Mutating a nanobody against a lipocalin-like protein

The target was a lipocalin-like protein from Actinomycetes.

Target sequence: MSDSHPVLGIWEVTAQDTPFAHHVMVFRPDGTAVQSNPDRGIRVSSDSNGRGIWRADGDRVAGAFLEYVVDRTDPALVNKGVIGFEFEVIGDRLEGSATVRFYDLAGELLRGPSTSRLTGIRFIG

Starting nanobody, numbered sequentially along the chain: EVQLVESGGGLVQPGGSLTLSCAASGFTFSDDIIAWYRQAPGKKRELVAYILTDGSTNYMKSVKGRFTISRDNAKNSVYLQMNSLRAEDTAVYYCAAFYGGSFVAYWGQGTLVTVSS

In silico complex, binder last:
Amino acid sequence: MSDSHPVLGIWEVTAQDTPFAHHVMVFRPDGTAVQSNPDRGIRVSSDSNGRGIWRADGDRVAGAFLEYVVDRTDPALVNKGVIGFEFEVIGDRLEGSATVRFYDLAGELLRGPSTSRLTGIRFIG
Amino acid sequence: EVQLVESGGGLVQPGGSLTLSCAASGFTFSDDIIAWYRQAPGKKRELVAYILTDGSTNYMKSVKGRFTISRDNAKNSVYLQMNSLRAEDTAVYYCAAFYGGSFVAYWGQGTLVTVSS
């Protein structure tokens, strides 16, 4: 589906000041988005891939990804991560920030908010 | 209220030693990965060391063999033992807690380490 917004497509995104900084993000014309988390086998839990939504106002893009954090030894221990993002698209680059919060399944905040700077480069192959 | 508080920074001579502490209050971080970062003037913040929930550790190349990270979950604390300090180790040191995912959940305020003769 051909659309006009410059955010559409695949991006190599880096979250600054994190040990697991590298993500792939894909923004789709229907306002949905996906991201891959780097997985280092961090040992009490694992994260699902992020599923998200985005919208734009000019070159400014905002949205959020939803992911689940699951304990590797007790699969009933599941928490939810919400990664809000806001950035600008500047040619083949993006710059902005992400703010993460983690919740239990009852909706109680467990961790965050915490903000990291984002930069990205369009993946063209 | 949730806080991570670093302490133990100060002025030390090259070749000296210093122990940094990071204490959590308002949450229990036994399920978190804890990392030490540092930021020298005019430079980007860089990861120094981290300790996983099972106690296994990782270090940046320039500090491996000189620095040791450890955790005491009963005291809700993490430590960075810094030996054989060099001028390039001068920085503000931050502890950070990771709860799942790729993003820091909490940052400490930082503690200054100055290595100079």

Every structure and effect described here was computed by modelling the interface, not measured.

The first mutant, G101H in CDR3, left predicted binding about the same. Histidine kept glycine's backbone hydrogen bond to target D47 and added hydrogen bonds to target D39, R43 and the P38 backbone. These extra contacts brought no net benefit, so the starting sequence remained the working design.

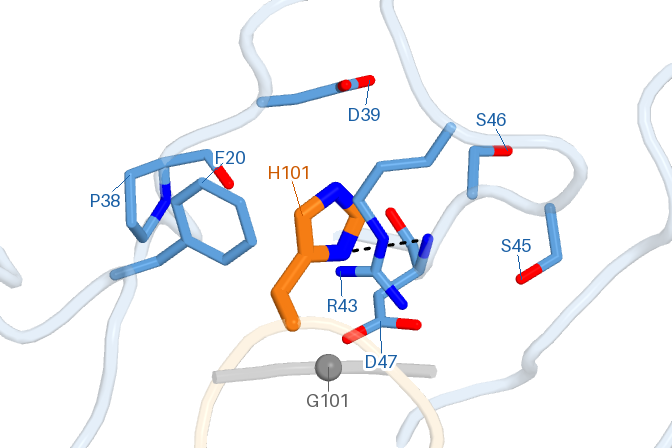
G101H near target P38, D39, R43 and D47, with the old residue gray, the new one orange and target residues blue. Each close-up shows one of several predicted models, with close polar atoms joined by dashes; the text counts only contacts that most of the models share.

Y99R, also in CDR3, was disfavored by the calculation. Tyrosine had hydrogen-bonded to target N79 and rested against target F102 and R111, whereas the mutant could not be placed reliably. Losing the ring and bringing a positive charge near R111 may both have hurt.

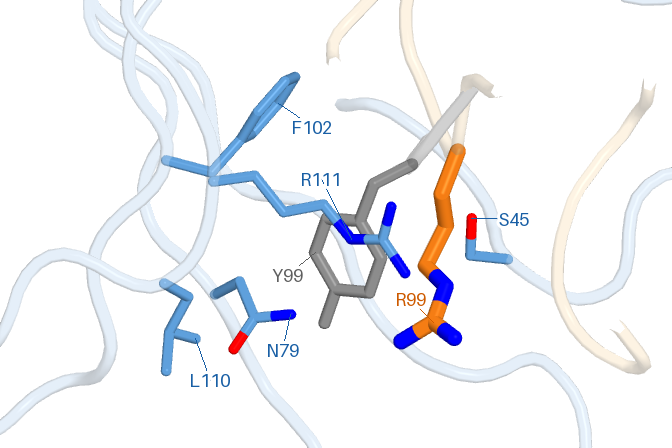
Y99R with target N79, F102 and R111.

D31R/F103W was predicted to bind better and became the working design. In CDR1, aspartate had lacked a steady partner, while arginine formed a salt bridge with target D71 and leaned on target L77. In CDR3, tryptophan occupied phenylalanine's largely nonpolar site among target A15, H23, I83, A98 and V100, touching L118 instead of S116. Binder I33 lost contact with target F20. The charge pair, the larger ring or both could explain the gain.

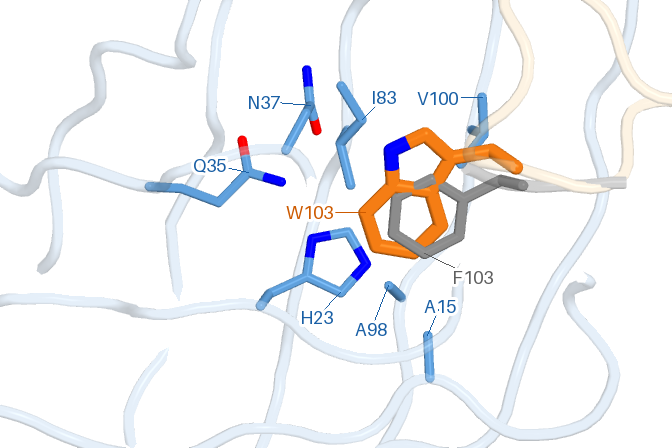
F103W among target A15, H23, I83, A98 and V100.

The calculation strongly disfavored F98R/S102L in CDR3. Binder F98 had lain against target P19, and binder S102 had only grazed the target around F20, H23 and N37. The mutant had no dependable structure, so a charge on a nonpolar patch and crowding by leucine are only possible explanations.

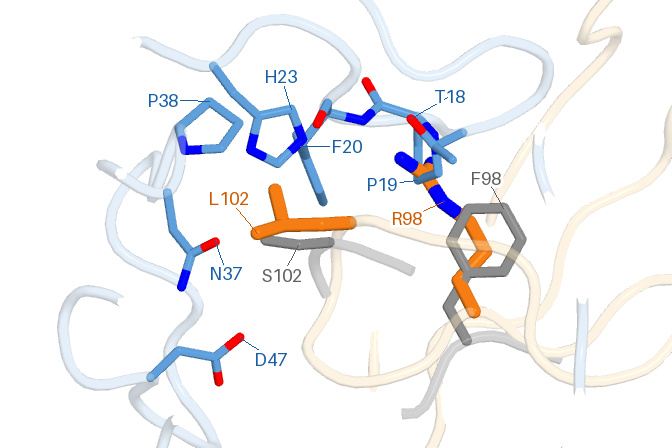
F98R/S102L laid onto the earlier design's pose, near target P19, F20, H23 and N37.

R31L/G101Y was predicted to bind worse. Leucine gave up the salt bridge to target D71. Tyrosine reached target V69, I83, V100 and F102 and hydrogen-bonded to E67, but the nanobody shifted and lost backbone hydrogen bonds to target R111 and S114. Those losses may have outweighed the new packing.

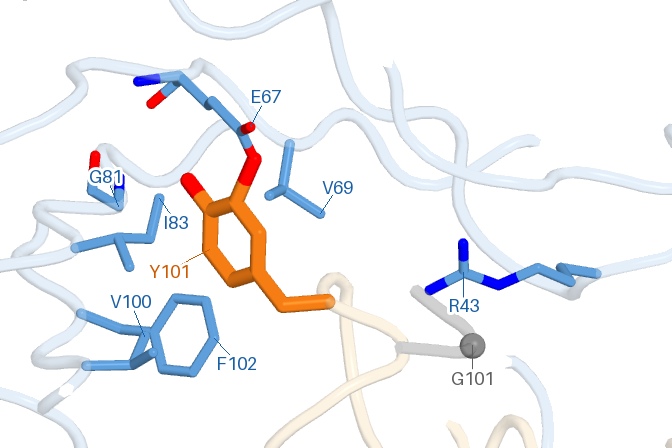
G101Y near target E67, V69, I83 and F102, with the old binder laid onto the new pose.

V104G in CDR3 was favored and carried forward. Valine had touched target T18 and made a backbone hydrogen bond to target S114; glycine bonded to S116 instead. Binder I33 and G101 gained contacts with target F20, and binder F98 with target D17, while binder R45 and A105 lost packing. Glycine's flexibility plausibly let the loop settle more comfortably.

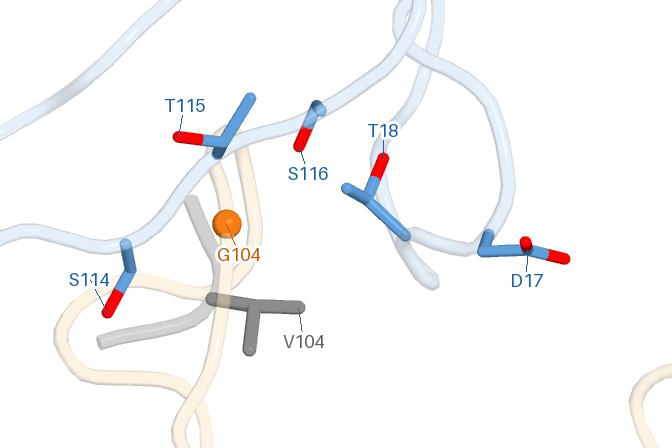
V104G beside target T18, S114 and S116.

T53Q/A105G was predicted to bind far better and became the working design. Locally, little changed: CDR2 residue 53 still touched target V44, and CDR3 residue 105 kept its backbone hydrogen bond to target S114. However, binder W103 now also reached target M25 and Q35, suggesting that a more flexible loop seated the ring better.

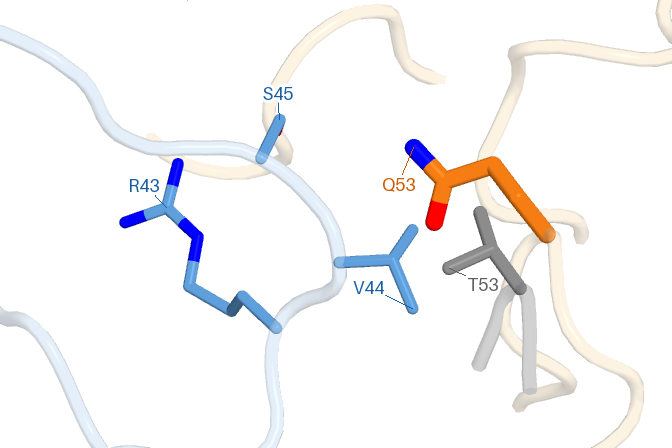
T53Q beside target R43, V44 and S45.

Q53H/Y106Q was disfavored. Histidine preserved the contact with target V44. The CDR3 tyrosine had covered target R111 and G112 and hydrogen-bonded to the G112 backbone, but glutamine found no stable partner, and the bond from binder G105 to target S114 disappeared. This points toward Y106Q, although it was not tested alone.

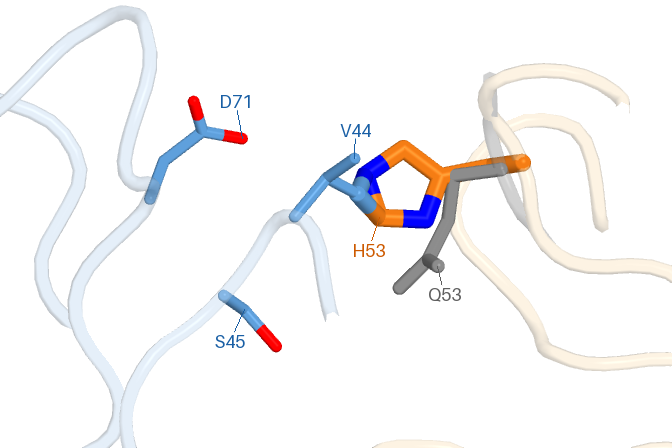
Q53H with target V44, S45 and D71.

The calculation was indifferent to S102A, and serine was retained. Both residues hydrogen-bonded to target H23 through their backbone, so the serine hydroxyl appeared dispensable.

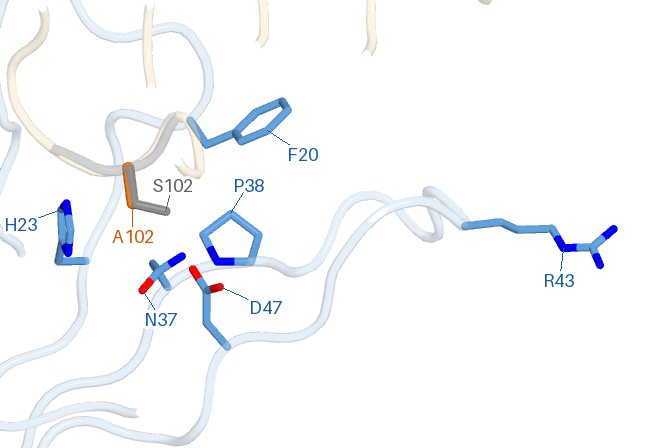
S102A near target F20, H23 and N37.

Predicted binding worsened with R31T/W103F. Threonine hydrogen-bonded to target R111 but surrendered arginine's contacts with target D71 and L77. Phenylalanine stayed in the nonpolar site, touching target A15 but no longer M25 or Q35. Because both positions again changed together, their contributions could not be separated.

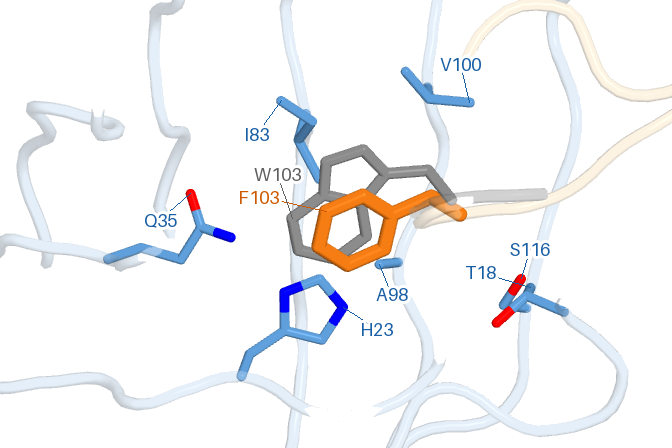
W103F among target H23, Q35, I83 and V100.

G101A/Y106S was disfavored by the calculation. Alanine kept the backbone hydrogen bond to target F20 and added packing there, although binder Y50 lost target P19. Serine merely brushed target S114, abandoning tyrosine's contacts with R111 and G112. As with Y106Q, the missing ring was a likely but unisolated cause.

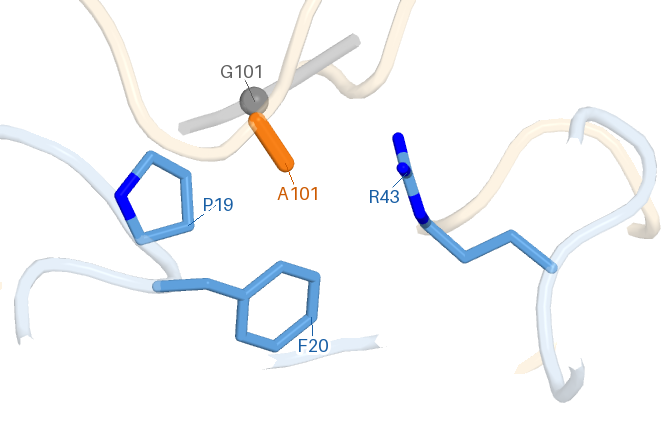
G101A beside target P19, F20 and R43.

The reversion Q53T made little difference to predicted binding, and glutamine stayed. Either side chain rested on target V44. This mutant differed from the previous working design only by A105G, so that glycine evidently supplied most of the large gain from T53Q/A105G.

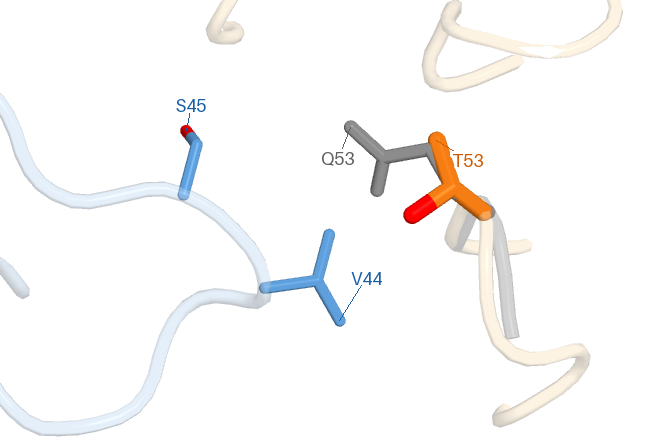
Q53T beside target V44 and S45.

R31P/G105A was predicted to bind far worse, and no reliable arrangement of the complex emerged. Proline removed the charge that had paired with target D71 and may have constrained CDR1, while alanine undid the favorable glycine next to target S114. Both could have contributed.

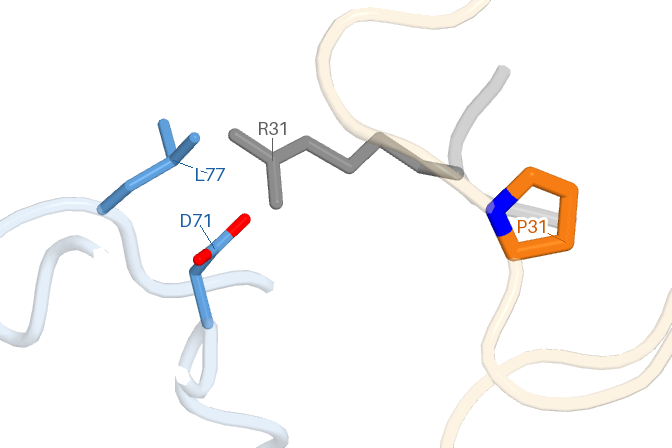
R31P with target D71 and L77.

T28P in CDR1 was essentially neutral in the calculation and was not adopted. The backbone hydrogen bond to target R111 survived, consistent with proline still offering a carbonyl. Binder F27 gained packing on R111 and binder W103 a hydrogen bond to target E67, while binder Y106 lost its packing on target G112.

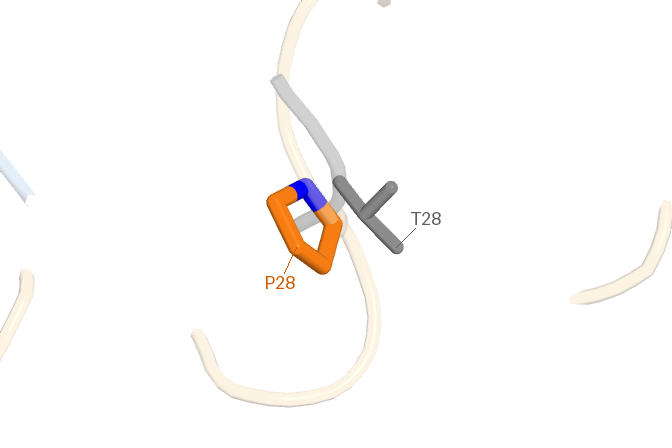
T28P, with no target residue close enough to be drawn.

The calculation disfavored F27A/L52H. CDR1 residue 27 only skimmed target R111 before and after, and CDR2 residue 52 stayed against target I42. Binder Y106 lost packing on target G112, but that had also happened harmlessly with T28P. The contacts therefore did not explain this result.

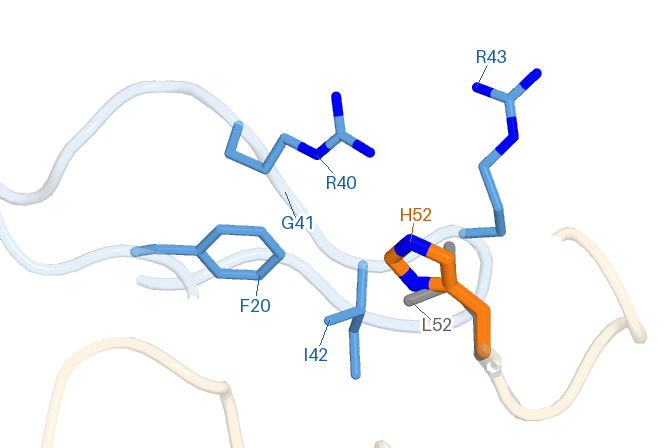
L52H near target F20, R40 and I42.

T28S/G100F was predicted to bind about as well as the working design, which was kept. Serine lost threonine's backbone bond to target R111, though binder A97 gained one. In CDR3, phenylalanine exchanged glycine's backbone bond to target R43 for packing on target S45, V69, D71 and N79. Neighboring backbone bonds to target F20 and H23 also vanished, so gains and losses apparently cancelled.

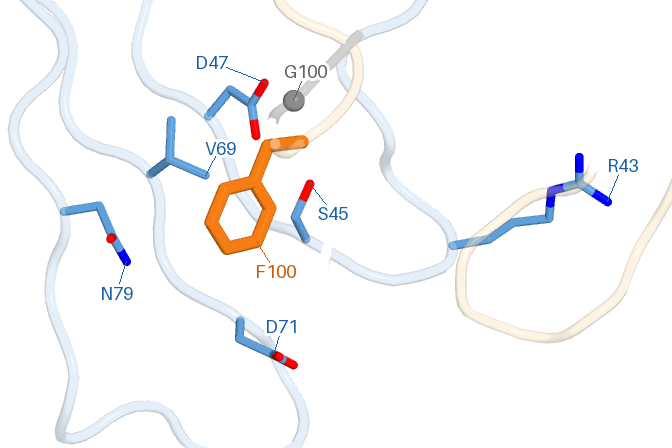
G100F among target S45, V69, D71 and N79.

The best design overall carried D31R/T53Q/F103W/V104G/A105G. It was predicted to bind far better than the start, with moderate confidence in the modelled interface.

Final sequence: EVQLVESGGGLVQPGGSLTLSCAASGFTFSRDIIAWYRQAPGKKRELVAYILQDGSTNYMKSVKGRFTISRDNAKNSVYLQMNSLRAEDTAVYYCAAFYGGSWGGYWGQGTLVTVSS

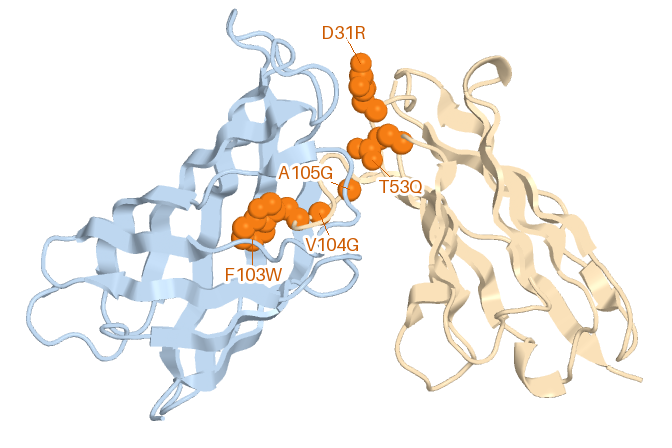
The final complex, with the target pale blue, the binder pale orange and side chains that differ from the start as orange spheres.

Against this target, the predictions favored a CDR3 combining aromatic anchors with glycines. Binder W103 filled the site lined by target H23, M25, I83, A98 and V100, binder Y99 joined ring packing to a hydrogen bond with target N79, and binder Y106 covered target R111 and G112. The best-isolated gains came from glycine at binder positions 104 and 105, beside the target strand carrying S114. In CDR1, the favored designs paired binder R31 with target D71 and binder D32 with target R111. Support for R31, W103 and Y106 came only from double mutants, and D32 was never varied.

The predictions argued against arginine at binder position 99, and against combinations that removed R31 or Y106, replaced F27 and L52, or put charge and bulk at positions 98 and 102 near target P19 and F20. Binder positions 28, 53, 100, 101 and 102 tolerated certain substitutions without benefit, even when these added contacts. What the calculation preferred was complementary charge in CDR1 and well-seated rings on a flexible CDR3 backbone.